Engineer: The target is a DUF835 domain-containing protein from Flavobacterium: MNLFEECIEVLGESARVLDKTETDIVFKKFENSVPITWYGRIDWENLNDFEEIQNSKEILNHIRAEDKCLVLWNDMSLPVIETTVASFLENIDDVLEVSFDTWLVVNSKNVIIEFFHDRLIKLVKTNYGLLG

The starting nanobody, numbered sequentially along its chain, is: QVQLVESGGGLVQPGGSLRLSCAASGFTISTYLMGWYRQAPGKQRELVARFASGVFSDYADSVKGRFTISGDNAKNTVYLQMNSLKPEDTAVYYCNAILRVGGLRGDSYKYWGQGTQVTVSS

Analyst: All structures and binding effects here are model predictions, so experiments might show something different.

Engineer: The first trial puts serine in place of the binder's Thr31, a CDR1 residue that grazes target Trp38. What happens?

Analyst: The replacement is predicted to be tolerated, with no real gain, so the starting nanobody remains the working design. Serine also grazes Trp38, and binder Asp61 gains a hydrogen bond to target His117. Threonine's methyl group seems to matter little.

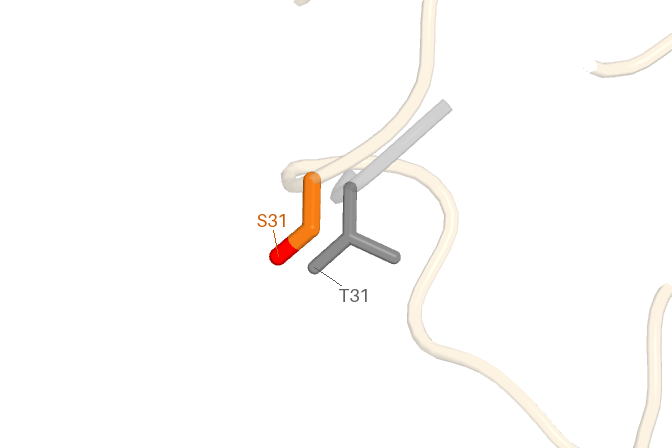
Serine in place of Thr31, with no target residue near enough to draw; close-ups show old side chains gray, new ones orange and target residues blue. Only one of the repeated predictions is pictured each time, with dashes for its possible hydrogen bonds; a bond that most other predictions lack is treated as absent in the text.

Engineer: What about histidine in place of Tyr59 in CDR2, whose backbone hydrogen-bonds to target His117?

Analyst: That is predicted to boost binding, and His59 joins the working design. The same backbone bond persists, so the contacts don't explain the gain.

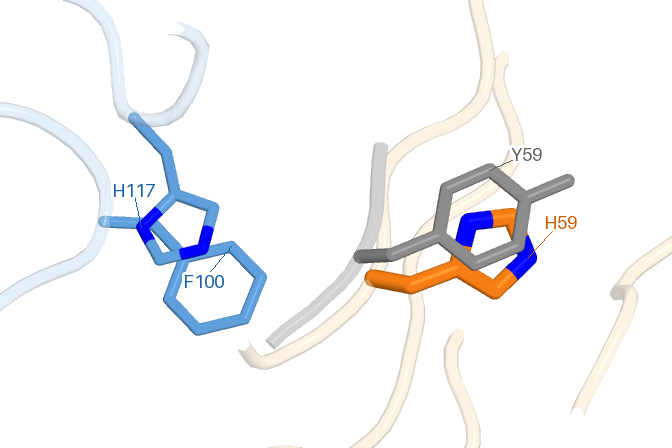
Histidine in place of Tyr59, with target Phe100 and His117.

Engineer: And serine in place of Asp58, which rests against target Phe100?

Analyst: It comes out behind in the prediction. Serine keeps that contact and hydrogen-bonds to target Arg41, but binder Arg50 loses its salt bridge to target Asp101. Asp58's negative charge may help organize this cluster of charged residues.

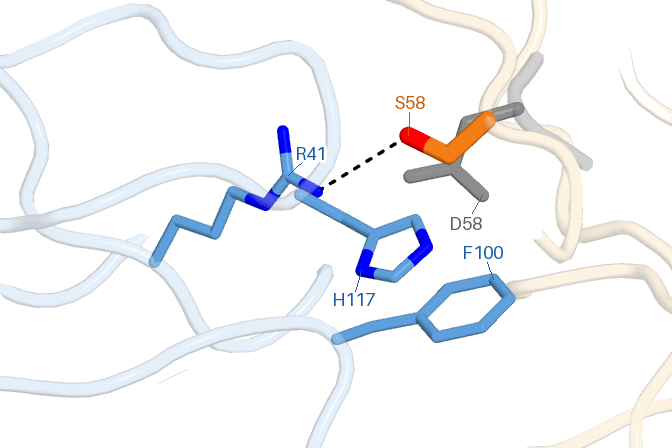
Serine in place of Asp58, with target Arg41, Phe100 and His117.

Engineer: Next come glutamate in place of Arg50 and asparagine in place of His59. Arg50 touches target Phe100 and pairs with Asp101, though it lies near Arg41; His59 has its backbone bond to target His117.

Analyst: Predicted affinity is lower. The backbone bond and the Phe100 contact survive, but Glu50 sets a negative charge beside target Asp101. Trading a salt bridge for repulsion is the likely cause, though neither replacement is tested alone.

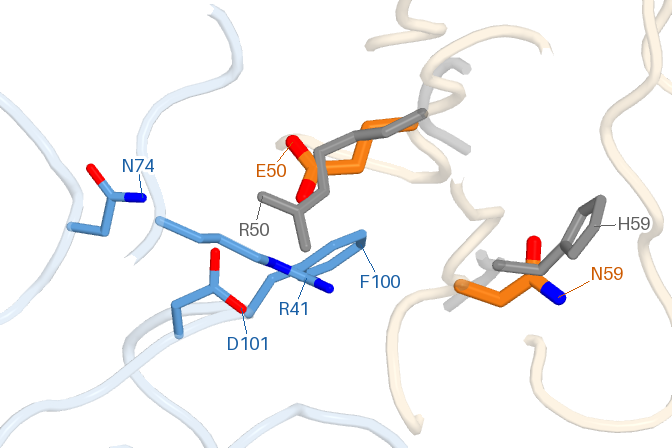
Glutamate in place of Arg50 and asparagine in place of His59, with target Arg41, Asn74, Phe100 and Asp101.

Engineer: How about phenylalanine in place of both Leu33 and His59? Leu33, in CDR1, only brushes target Trp38 and Tyr39, while His59 bonds to target His117.

Analyst: This variant is less likely to bind, by the model. Phe33 settles against Tyr39, but Phe59 loses the backbone bond and merely skims target Phe100 and His117. That loss may outweigh the added aromatic contact.

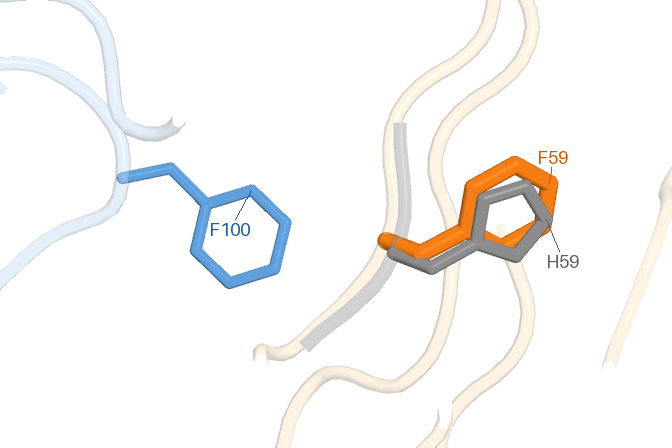
Phenylalanine in place of His59, with target Phe100.

Engineer: Take tyrosine in place of Val55 and proline in place of Phe56. Both CDR2 residues lie against target Tyr39, and Phe56 also meets Arg41.

Analyst: The pair is predicted to diminish binding sharply. Tyr55 still contacts Tyr39, but Pro56 leaves it and scarcely reaches Arg41. Losing the broad aromatic ring probably hurts, and proline may also distort the loop.

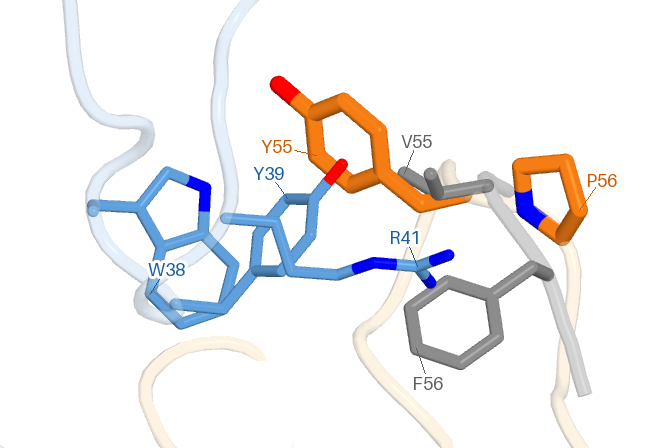
Tyrosine in place of Val55 and proline in place of Phe56, with target Trp38, Tyr39 and Arg41.

Engineer: What does glutamine in place of Tyr32 do? That CDR1 tyrosine has only glancing contact with target Trp38.

Analyst: It is predicted to be damaging, so Tyr32 stays. Glutamine makes the same faint contact, leaving the loss unexplained.

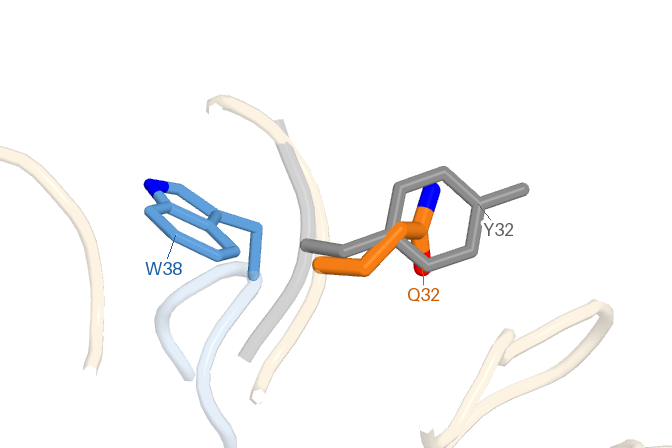
Glutamine in place of Tyr32, with target Trp38.

Engineer: In CDR3, a trial puts alanine in place of Gly103 and isoleucine in place of Leu104. Gly103 grazes target Glu31. Leu104 sits among target Phe27, Phe30, Glu31, Ile36, Gly40 and Trp103, with a backbone hydrogen bond to Glu31.

Analyst: Predicted affinity is much higher, and both replacements enter the working design. Ala103 lightly touches Glu31 and Ile36, and Ile104 keeps all of leucine's contacts except Phe30. Binder Leu99 now leans on target Trp38, binder Arg100 forms a backbone-to-backbone hydrogen bond with that tryptophan, and binder Asp58 meets target His117. Binder Arg105 gives up a bond to target Met76's backbone. A less flexible alanine and a beta-branched isoleucine may seat the loop better, but their contributions can't be separated.

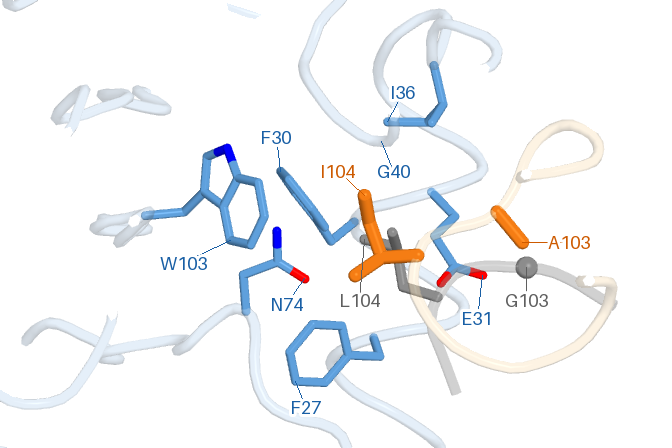
Alanine in place of Gly103 and isoleucine in place of Leu104, with target Phe27, Phe30, Glu31, Ile36, Gly40, Asn74 and Trp103.

Engineer: Now arginine in place of Tyr32, at the edge of target Trp38, and tyrosine in place of Phe56, which lies on target Tyr39 and Arg41?

Analyst: That comes out far behind in the prediction. Arg32 still just brushes Trp38. Tyr56 keeps Tyr39 but exchanges Arg41 for target Phe116. Binder Arg50 is relieved of Arg41's like charge, yet binder Asp58 loses a salt bridge to Arg41, and binder Leu99 comes off Trp38. The added hydroxyl may upset the charged cluster, though removing Tyr32 was also unfavorable earlier.

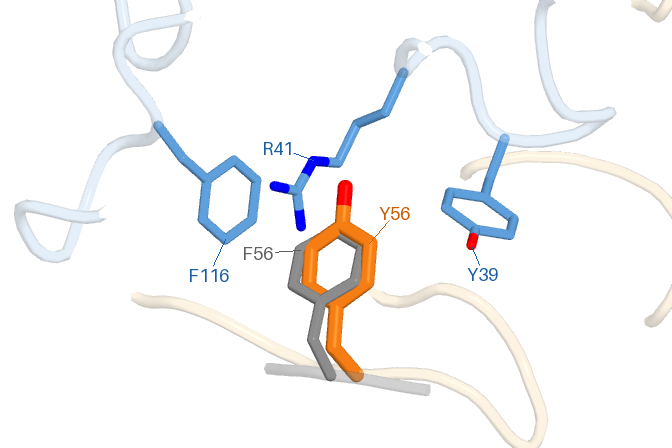
Tyrosine in place of Phe56, with target Tyr39, Arg41 and Phe116.

Engineer: What about proline in place of both Val55 and Phe56, the pair covering target Tyr39 and Arg41?

Analyst: By the model, this design is far less likely to bind. Its placement is too uncertain to read contacts from. Consecutive prolines may deform CDR2, and the aromatic ring is again missing.

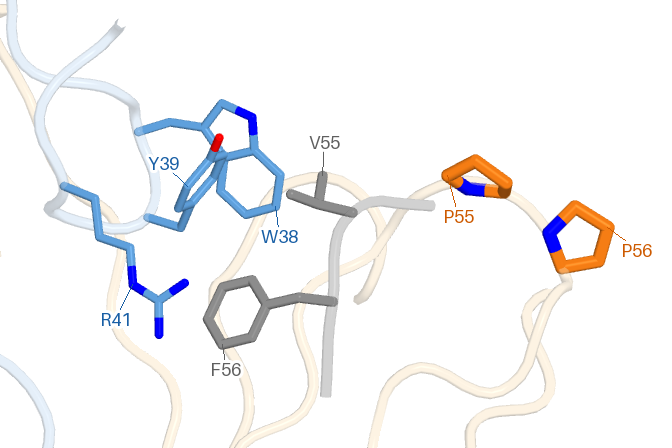
Proline in place of Val55 and Phe56, overlaid on the earlier design's pose, with target Trp38, Tyr39 and Arg41.

Engineer: And tryptophan in place of Leu99, the CDR3 residue leaning on target Trp38?

Analyst: It is predicted to diminish binding. Trp99 still meets Trp38, and binder Phe56 adds target Phe116, so the contacts offer no clear reason.

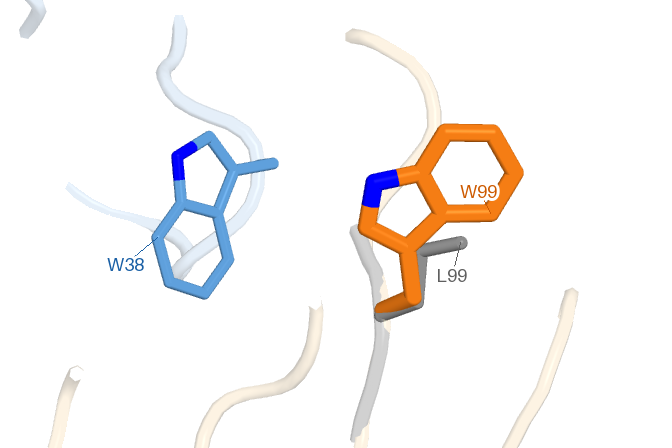
Tryptophan in place of Leu99, with target Trp38.

Engineer: Then glutamate in place of Ile104, which bonds to target Glu31 through its backbone and nestles among Phe27, Ile36, Gly40 and Trp103?

Analyst: The replacement is predicted to be severely damaging. The binder shifts, Glu104 retains only a faint touch on Glu31, and binder Leu99 and Arg100 lose their hold on target Trp38, backbone bond included. A carboxylate probably fits poorly in this largely hydrophobic patch, especially beside another glutamate.

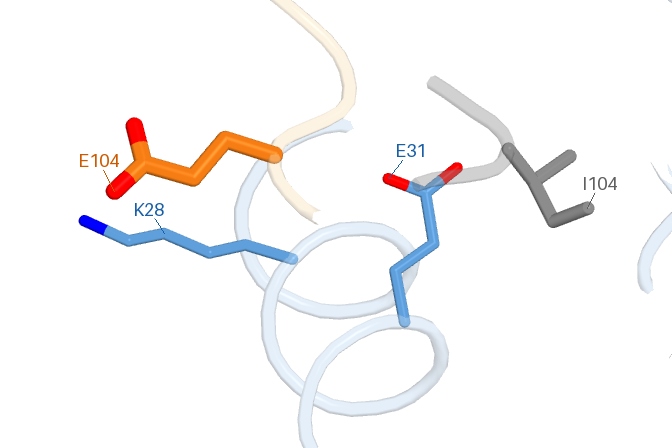
Glutamate in place of Ile104, with the old binder overlaid on the new pose, and target Lys28 and Glu31.

Engineer: Consider valine in place of Leu99 and glycine in place of Arg100. Both old residues contact target Trp38; Arg100 also bonds to its backbone and touches Gly40.

Analyst: Predicted affinity drops. Val99 keeps its contact and Gly100 the backbone bond, but arginine's packing is gone and the binder moves. Its framework residues Tyr37 and Arg45 reach target Ser77, and its Leu47 reaches target Asp75. Meanwhile binder Asp58 and His59 leave target His117, and Ile104 leaves target Phe27. Smaller side chains and a more flexible backbone may anchor the loop less well.

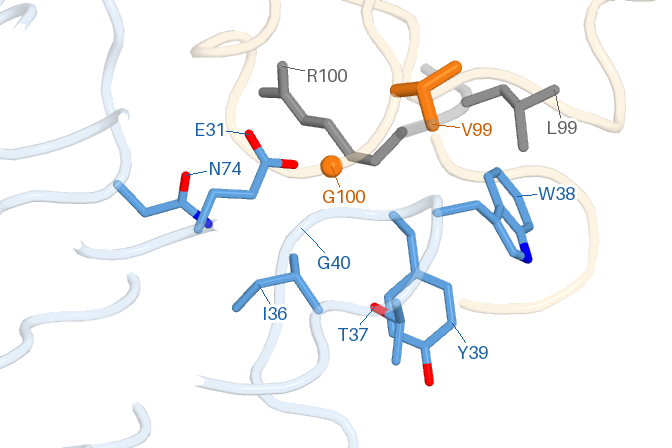
Valine in place of Leu99 and glycine in place of Arg100, with target residues including Trp38, Tyr39 and Gly40.

Engineer: At the same contacts with target Trp38 and Gly40, what about lysine in place of Leu99 and histidine in place of Arg100?

Analyst: This pair comes out ahead in the prediction and is carried into the working design. Lys99 hardly reaches Trp38, but His100 preserves arginine's backbone bond and packing while adding target Tyr39. Its flat ring may suit this aromatic loop, although the lysine could contribute too.

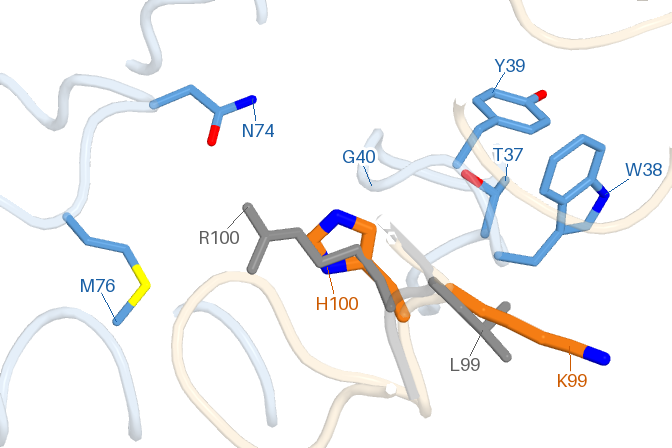
Lysine in place of Leu99 and histidine in place of Arg100, with target Thr37, Trp38, Tyr39, Gly40, Asn74 and Met76.

Engineer: How does leucine in place of Gly102 fare? This CDR3 glycine skims target Glu31 and Ile36.

Analyst: Binding is less likely, by the model. Leucine makes no closer contact, and binder Ala103 no longer rests on Glu31. The loop may need glycine's backbone freedom here.

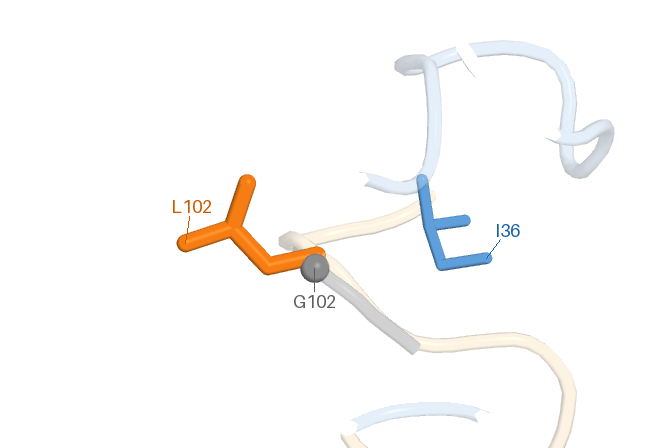
Leucine in place of Gly102, with target Ile36.

Engineer: What about lysine in place of His100 and phenylalanine in place of Arg105? His100 covers target Trp38, Tyr39 and Gly40. Arg105 lies against target Phe27 and Met76, bonds to Glu31 through its own backbone, and hydrogen-bonds to the backbones of Trp73, Asp75 and Leu78.

Analyst: Predicted affinity is much lower. Lys100 keeps the Trp38 bond but loses Tyr39. Phe105 keeps the Glu31 bond and contacts target Phe27, Glu31, Ile36 and Trp103, but its ring cannot replace arginine's hydrogen bonds. Binder Ala103 also loses Glu31, and Ile104 loses Phe27 and Gly40. The missing bonds and crowding of Ile104 are plausible causes, though the lysine may share the blame.

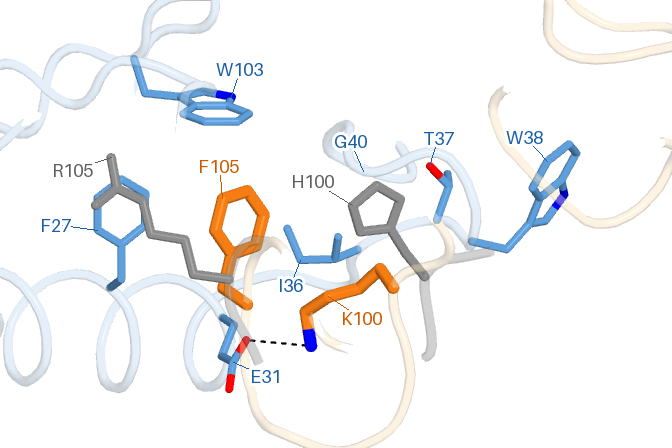
Lysine in place of His100 and phenylalanine in place of Arg105, with target Phe27, Glu31, Ile36, Thr37, Trp38, Gly40 and Trp103.

Engineer: Which design is best overall?

Analyst: The one carrying His59, Lys99, His100, Ala103 and Ile104 comes out far ahead of the start in the prediction, with a confidently modelled interface: QVQLVESGGGLVQPGGSLRLSCAASGFTISTYLMGWYRQAPGKQRELVARFASGVFSDHADSVKGRFTISGDNAKNTVYLQMNSLKPEDTAVYYCNAIKHVGAIRGDSYKYWGQGTQVTVSS

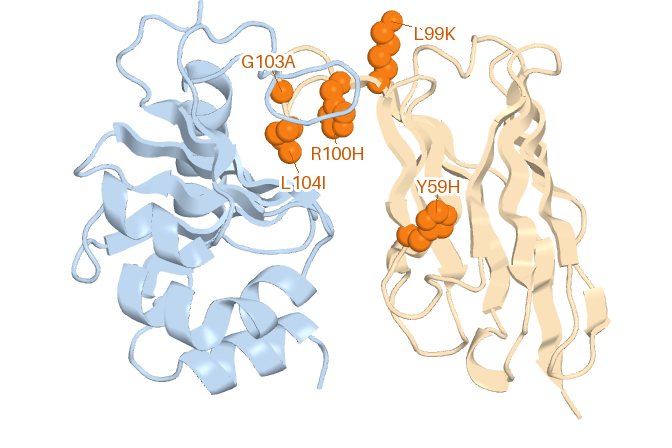
The final complex, with the target pale blue, the binder pale orange and side chains that differ from the start as orange spheres.

Engineer: So what does this target want from a binder?

Analyst: In CDR3, the predictions favor hydrophobic Ile104, paired with small Ala103, against target Phe27, Ile36 and Trp103. They favor Arg105 donating hydrogen bonds to the target's backbone, and His100, paired with Lys99, lying along target Trp38 to Gly40.

In CDR2, they favor Val55 and aromatic Phe56 on target Tyr39, His59 beside target His117, and complementary charges: binder Arg50 with target Asp101, and binder Asp58 with target Arg41.

In the binder, they disfavor negative charge at 104, serine at 58, tryptophan at 99, and replacing Tyr32 or Gly102 despite their faint contacts. From paired replacements only, they also argue against glutamate at 50, proline or tyrosine at 56, glycine at 100 and phenylalanine at 105.